Designing a Minibinder Against a Stress Responsive Alpha-Beta Barrel

The target is a stress responsive alpha-beta barrel from Alteromonas.

Target sequence: MTDIKRRQFVTSAGALASFAVLPASASSPSSLPSASAKSSSMKNSMLPPILHMVYFWLNNPGSNEDRAKLIAGLESLKAIPQIHSLHIGVPANTLKRDVIDNSFDVSELMFFESIEAQNEYQSHPIHKQFVEQCSDLWRKVIVRDSVSV

Starting binder: GPAIERMERLADRIQELIDFMIEDEDALEADPGPSGRREREYRETQRATAEEVFELLQQLRNAIKAADVSEAVLAQARARLKALYVQFFLFLGP

Backbone model:
């Protein structure tokens, strides 16, 4: 069995492993206080430890209709109580840099309070419904899970 | 006919690969082996197999679109393709 297309996929996704950007060793938890105006900012800066990142490539790239259906499906996931927060996106129109992989069509970023919460998300009936309704919209998906240090 | 045979071969191969991925995960859970080596082999095999399934799903989708067969056959083929998409991506769990 020939893996020629498999090599192309790995090269396009992994060869730009421009993860030469090292974690900032000097990043300190900054909670410099300024009391009243920052209470809601403090809420936003206290992120849960589990990050679930998903990137989708559509079967019909450029289809605004199919992209909108996928985004609507992702919006339906917000009803799952185990998700702490959810960002749904498309490639940003930031400056062009070789390290930026903007080949995906839709992105999903979720925070969970624990691995157990993510496991409950994965088996949740609303998540199963999302996959049943939407999985034929994409040809490829990449998932990256990380835990805060 | 030849179009039906091609669609069936693609669907059967996709099903075979999905079944393999599920069995390989079950085997790792049952016997994880020495830490590191078995897990790395598992992850590489799963990644490689998933990439092949991605390509075969695209080929089956295109074969259905191109097939000159009855609407009843097309409806059955679309239902099978949908079932394969759902099974595979429920396993991957995006």

All structures here are computed rather than measured, so every effect on binding is a prediction.

1. What happens with asparagine in place of the binder's Gly1, at its tip, and lysine in place of Glu8 and phenylalanine in place of Leu28, both in helix 1? The design outperforms the start in silico and becomes the running best. The binder shifts, but none of these positions holds a steady contact with the target before or after, so the contacts leave the gain unexplained.

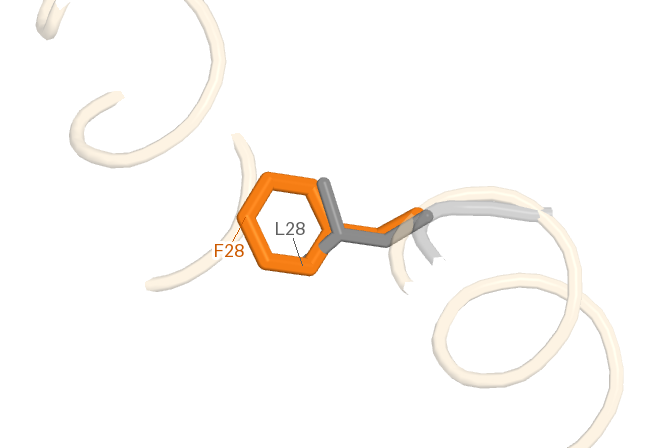
Phenylalanine in place of Leu28, with the old side chain gray and the new one orange; target residues, blue in the close-ups, are too distant to appear here. Throughout, dashed lines are the polar contacts of just the one model drawn; some don't hold up in repeat predictions, and the text doesn't count them.

2. How does the binder fare with methionine in place of Asp26 in helix 1, tyrosine in place of Arg43 in helix 2 and asparagine in place of Lys82 in helix 3? Predicted affinity decreases. Lys82 forms a salt bridge with the target's Asp136 and hydrogen bonds to the backbone of Glu132 and Gln133; the shorter, neutral asparagine only grazes Glu132. That loss may outweigh Tyr43's new packing and hydrogen bond with the target's Phe19. Met26 makes no steady contact.

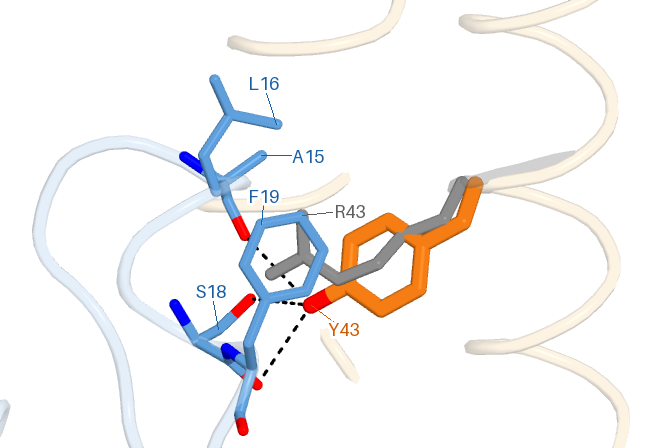
Tyrosine in place of Arg43, with the target's Ala15, Leu16, Ser18 and Phe19.

3. What about lysine in place of Phe89 and glutamate in place of Leu90, neighbors in helix 3? This pair is predicted to impair binding severely, and no reliable pose emerges. In the running best, Phe89 rests on the target's Ser135, Trp138 and Val141, and Leu90 on Lys128 and Val131. Covering this largely nonpolar surface with charged groups would strip them of water, a likely cost.

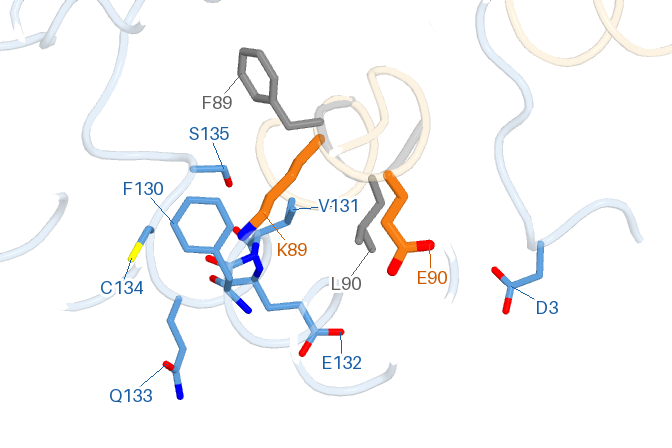
Lysine in place of Phe89 and glutamate in place of Leu90, with target residues including Val131, Glu132 and Ser135.

4. What follows from tyrosine in place of Phe89, glutamate in place of Leu92 and isoleucine in place of Pro94, the binder's last residue? The modelled interface deteriorates sharply. Tyr89 keeps the target's Trp138 and Val141 but loses Ser135, and Glu92 gives up a faint contact with Arg7. Pro94 packs on Trp138 and Val141 and hydrogen bonds to His127 through its backbone; isoleucine instead packs on Phe56 and Val141 and bonds to His52. The rearranged tail may be responsible, though no replacement is isolated.

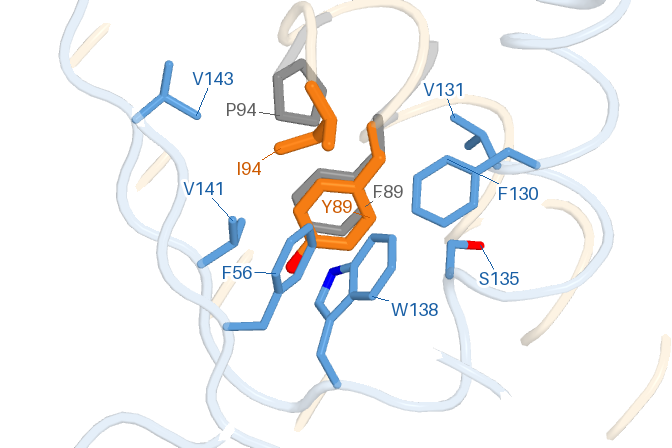
Isoleucine in place of Pro94 and tyrosine in place of Phe89, with target residues including Phe56, Trp138 and Val141.

5. Where do arginine in place of Phe54 in helix 2, glutamine in place of Phe89 and glutamate in place of Phe91 in helix 3 lead? The design ranks far worse. Arg54 loses the packing on the target's Lys140, and Glu91 a light touch on Arg7. Gln89 hydrogen bonds to Trp138 but no longer reaches Val141, suggesting that a polar bond is a poor substitute for the ring's nonpolar coverage.

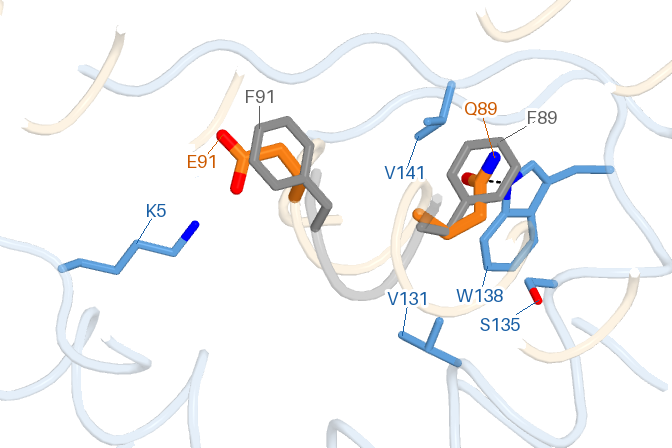
Glutamine in place of Phe89 and glutamate in place of Phe91, with target residues including Ser135, Trp138 and Val141.

6. How do aspartate in place of Arg43, glutamine in place of Phe54 and tyrosine in place of Phe89 compare? Predicted affinity is essentially unchanged, and the running best stays. Asp43 drops marginal contacts with the target's Phe9 and Val10, and Gln54 leaves Lys140, so those contacts seem dispensable. Tyr89 covers Ser135, Trp138 and Val141 just as phenylalanine does, which suggests that tyrosine alone does not account for design 4.

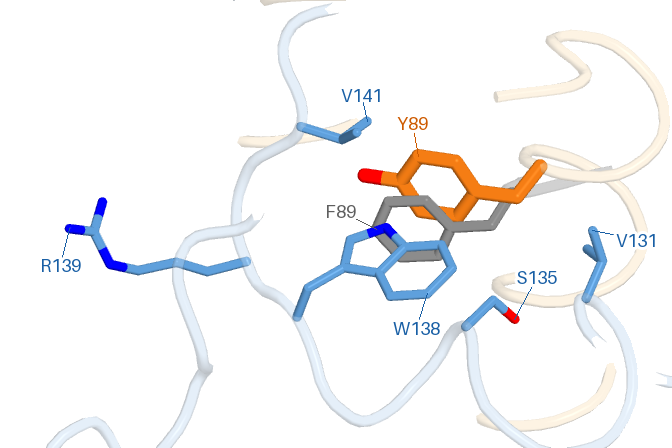
Tyrosine in place of Phe89, with target residues including Ser135, Trp138 and Val141.

7. What do histidine in place of Lys82 and valine in place of Phe89 do together? The design underperforms heavily in silico, with no trustworthy pose. Valine is hydrophobic but probably too short to span the target's Ser135, Trp138 and Val141. Histidine also removes a dependable positive charge beside Asp136, and this design cannot separate the two effects.

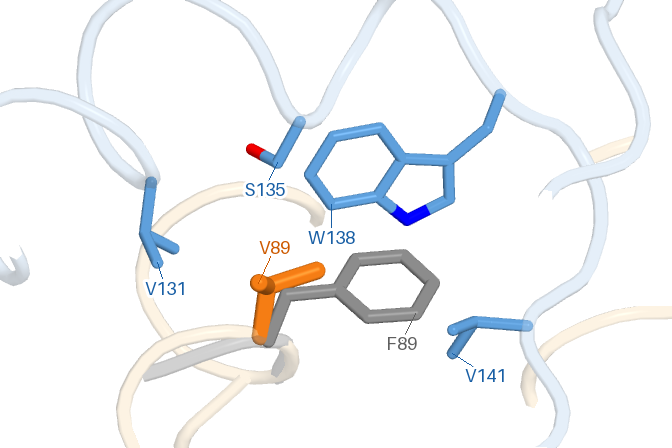
Valine in place of Phe89, with the target's Val131, Ser135, Trp138 and Val141.

8. And glutamate in place of Lys65 in helix 2, with isoleucine in place of Lys82? Predicted affinity decreases steeply, and the binder finds no convincing placement. Lys65 has no steady target contact, so position 82 is the likelier cause: an isoleucine side chain can neither hydrogen bond to the target's backbone at Glu132 nor pair with Asp136.

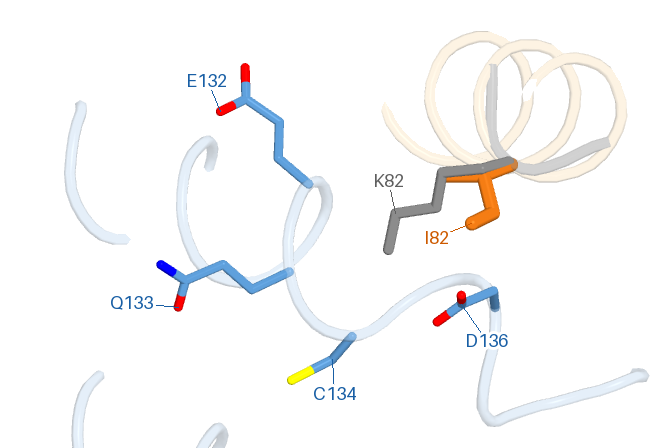
Isoleucine in place of Lys82, with the target's Glu132, Gln133, Cys134 and Asp136.

9. What comes of aspartate in place of Glu25 in helix 1, lysine in place of Arg43 and histidine in place of Phe89? The design ranks worse. Asp25 trades a brush with the target's Arg6 for packing on Gln8, while Lys43 only skims Ser12. Like glutamine, His89 hydrogen bonds to Trp138 but misses Val141, which the binder's Pro94 also leaves. A small polar ring appears to cover too little of this patch.

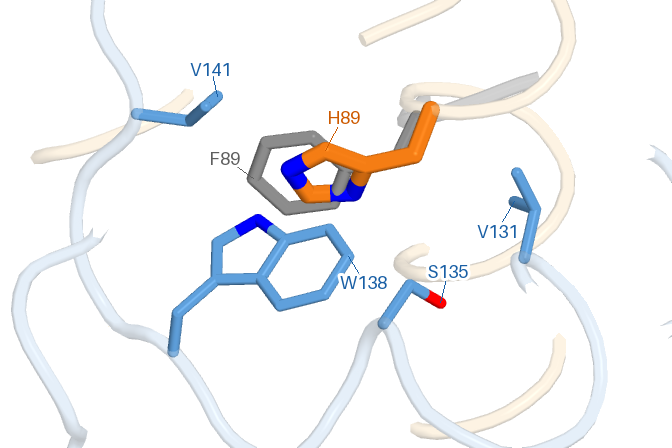
Histidine in place of Phe89, with the target's Val131, Ser135, Trp138 and Val141.

10. How does the binder respond to valine in place of Glu39 in helix 2, phenylalanine in place of Leu90 and isoleucine in place of Phe91? The modelled interface deteriorates. Phe90 keeps the target's Lys128 and Val131 and adds Arg7, while Val39 and Ile91 make no steady contact. As the binder shifts, its Pro94 leaves Val141 and gains Phe56, and other contacts form too. These exchanges offer no clear reason for the decline.

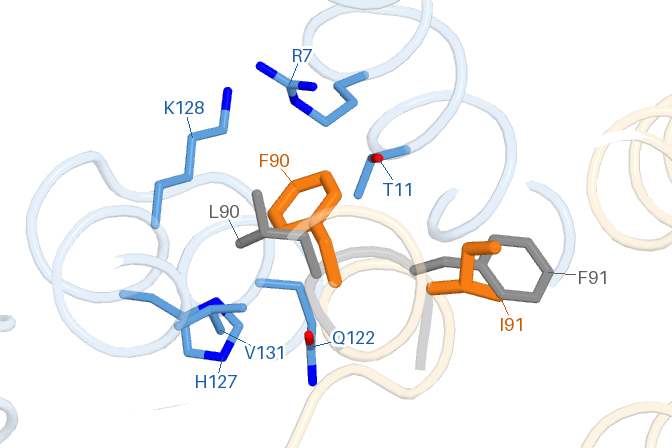
Phenylalanine in place of Leu90 and isoleucine in place of Phe91, with target residues including Arg7, Lys128 and Val131.

11. What is the effect of lysine in place of Leu90 and phenylalanine in place of Gly93, in the tail? The pair is predicted to impair binding greatly, leaving no credible pose. Lysine would bring a positive charge to where leucine packs on the target's Val131 and Lys128. Gly93 hydrogen bonds to Gln122 through its backbone, a close approach that a bulky ring could obstruct. Either replacement might be enough.

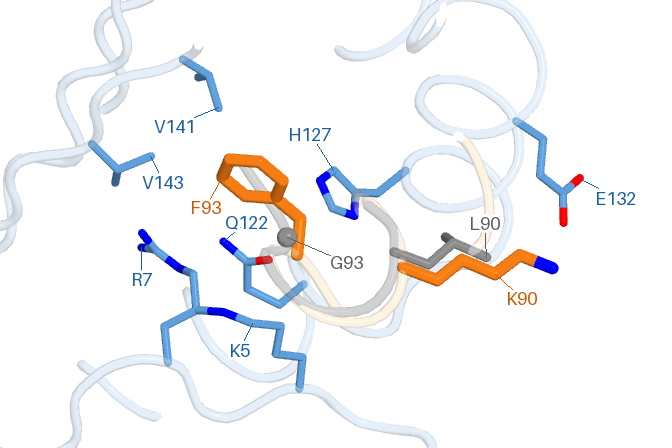
Phenylalanine in place of Gly93 and lysine in place of Leu90, with target residues including Gln122, His127 and Val141.

12. What about phenylalanine in place of Asp26, with aspartate in place of Glu39 and glutamate in place of Arg47 in helix 2? Predicted affinity increases, and this becomes the running best. The binder takes a different pose, in which Phe26 packs on the target's Asp3 and Arg7, where aspartate had no steady contact. Aromatic rings sit well against arginine, making this a plausible source of the gain. Asp39 and Glu47 stay out of steady contact, though they may influence the pose.

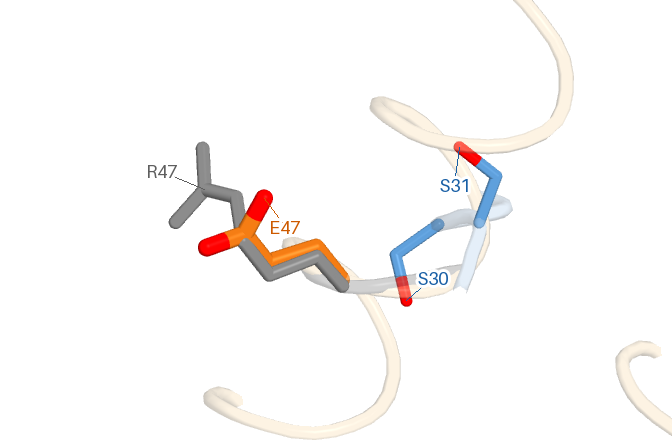
Glutamate in place of Arg47, with the target's Ser30 and Ser31.

13. What happens with serine in place of Gln15 in helix 1, valine in place of Thr45 in helix 2 and methionine in place of Tyr85 in helix 3? The design ranks about level with the running best and is not kept. Positions 15 and 45 have no steady target contact. Tyr85 packs on the target's Ser135 and Asp136, methionine on Asp136 alone, so the ring seems optional here.

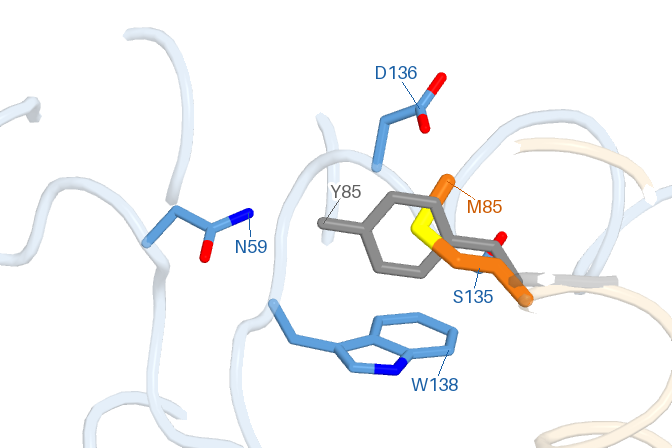
Methionine in place of Tyr85, with the target's Asn59, Ser135, Asp136 and Trp138.

14. How do lysine in place of Glu16 in helix 1, isoleucine in place of Phe26 and methionine in place of Gln46 in helix 2 fare? They underperform in silico. Ile26 loses the packing on the target's Asp3 and Arg7, and Lys16 makes no steady contact. Met46 gains the target's Phe9 and the binder's Glu25 pairs with Arg7, apparently without compensating. Position 26 may need a flat ring rather than just a hydrophobic group.

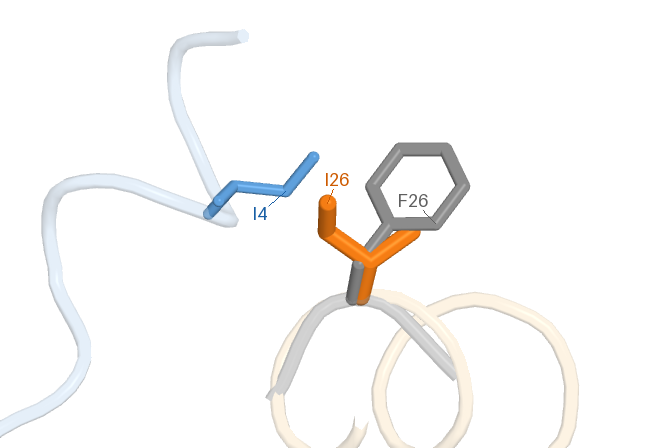
Isoleucine in place of Phe26, with the target's Ile4.

15. Where do leucine in place of Lys82 and alanine in place of Gln87, both in helix 3, leave the design? It ranks far worse, and its pose is no longer reliable. In the running best, Lys82 bonds to the target's Asp136 and the backbone of Glu132, while Gln87 packs on Val10 and hydrogen bonds to its backbone. Neither new side chain can hydrogen bond, so two polar attachments are probably lost at once.

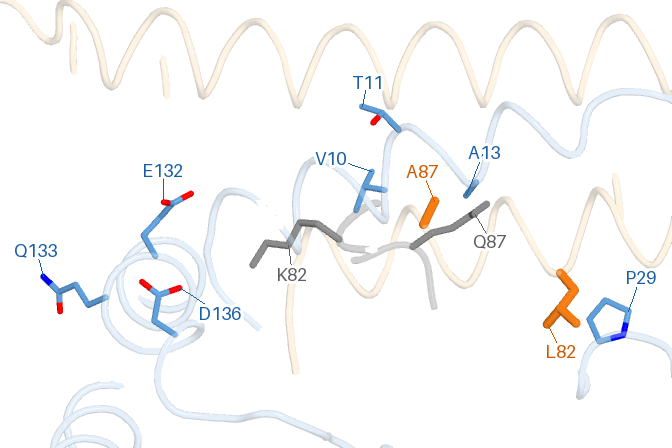
Alanine in place of Gln87 and leucine in place of Lys82, with target residues including Val10, Glu132 and Asp136.

16. What results from glycine in place of Met21 in helix 1, glutamine in place of Arg80 in helix 3 and asparagine in place of Leu90? The modelled interface deteriorates greatly. Leu90 packs on the target's Phe9, Lys128 and Val131, but polar asparagine retains only Val131, and the binder's Leu92 also leaves Val141. Lost nonpolar packing is a likely cause. Positions 21 and 80 have no steady target contact, although glycine could weaken its helix.

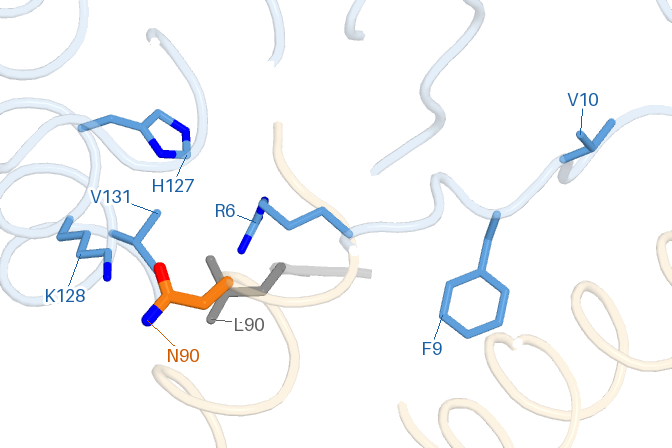
Asparagine in place of Leu90, with target residues including Phe9, Lys128 and Val131.

17. What about isoleucine in place of Ala11 in helix 1, leucine in place of Glu47 and histidine in place of Lys82? Predicted affinity holds roughly steady, so the running best remains. Neither Ile11 nor Leu47 makes steady target contact. His82 keeps the bond to the target's Glu132 backbone and exchanges the Asp136 salt bridge for a hydrogen bond. Hydrogen bonding may therefore matter more than charge here, which points toward Val89 in design 7, although that binder had a different pose to start from.

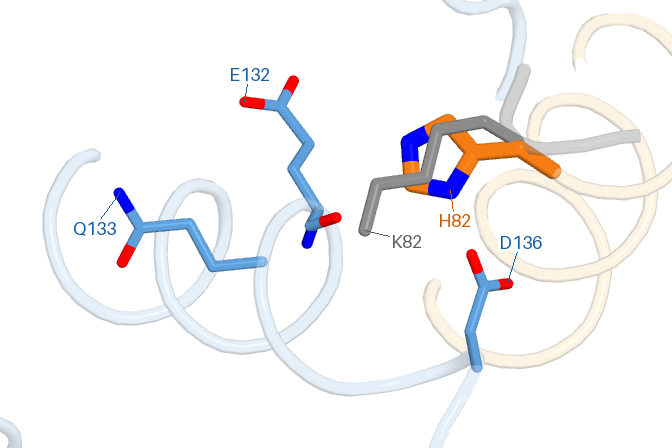
Histidine in place of Lys82, with the target's Glu132, Gln133 and Asp136.

18. What do lysine in place of Asp39 and leucine in place of Tyr85 bring? They are predicted to improve binding, and both are kept. Lys39 has no steady target contact, while Leu85 packs on the target's Asp136 and gives up Ser135. The binder's Gln58 and Arg61 also lose their packing on the target's Arg139 and Asn59, respectively. Design 13 shows the same losses without a gain, so the contacts do not explain the improvement.

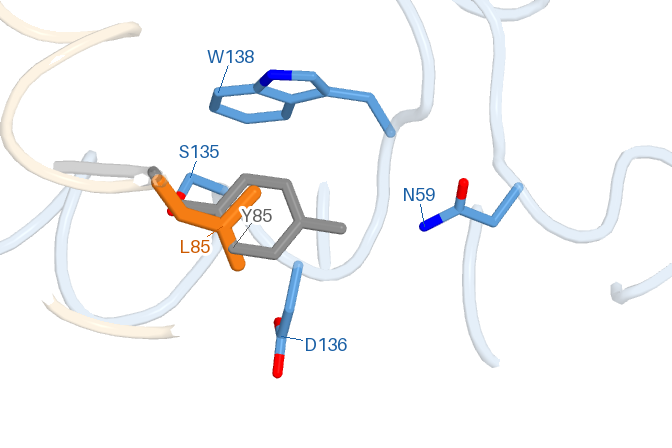
Leucine in place of Tyr85, with the target's Asn59, Ser135, Asp136 and Trp138.

Design 18 is the overall best, ranking far better than the start, with a confidently predicted interface. It carries Asn1, Lys8, Phe26, Phe28, Lys39, Glu47 and Leu85.

Final binder: NPAIERMKRLADRIQELIDFMIEDEFAFEADPGPSGRRKREYRETQEATAEEVFELLQQLRNAIKAADVSEAVLAQARARLKALLVQFFLFLGP

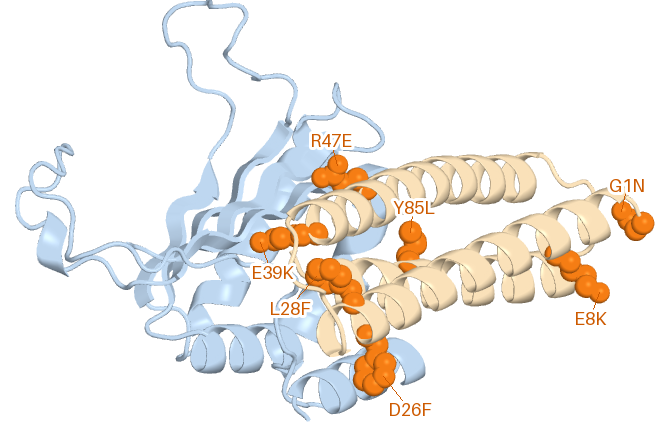
The final complex, with the target pale blue, the binder pale orange and side chains that differ from the start as orange spheres.

The predictions favor an interface carried by the binder's helix 3 and tail. Position 89 suits phenylalanine or tyrosine, spanning the target's Ser135, Trp138 and Val141, and position 90 suits leucine against Phe9, Lys128 and Val131. Position 82 favors lysine or histidine, able to reach the Glu132 backbone and, in some poses, Asp136. Leucine serves at 85, beside Asp136. Gln87, Gly93 and Pro94 supply hydrogen bonds and seem worth keeping, though none is tested alone. In helix 1, phenylalanine is favored at 26, against the target's Arg7, while the binder's Glu23 and Glu25 pair with Arg7 and Arg6.

Since the replacements always come in groups, the cautions are inferences too. The predictions argue against small, charged or strongly polar side chains at 89, polar or charged ones at 90, aliphatic or short ones at 82, and bulk at 93.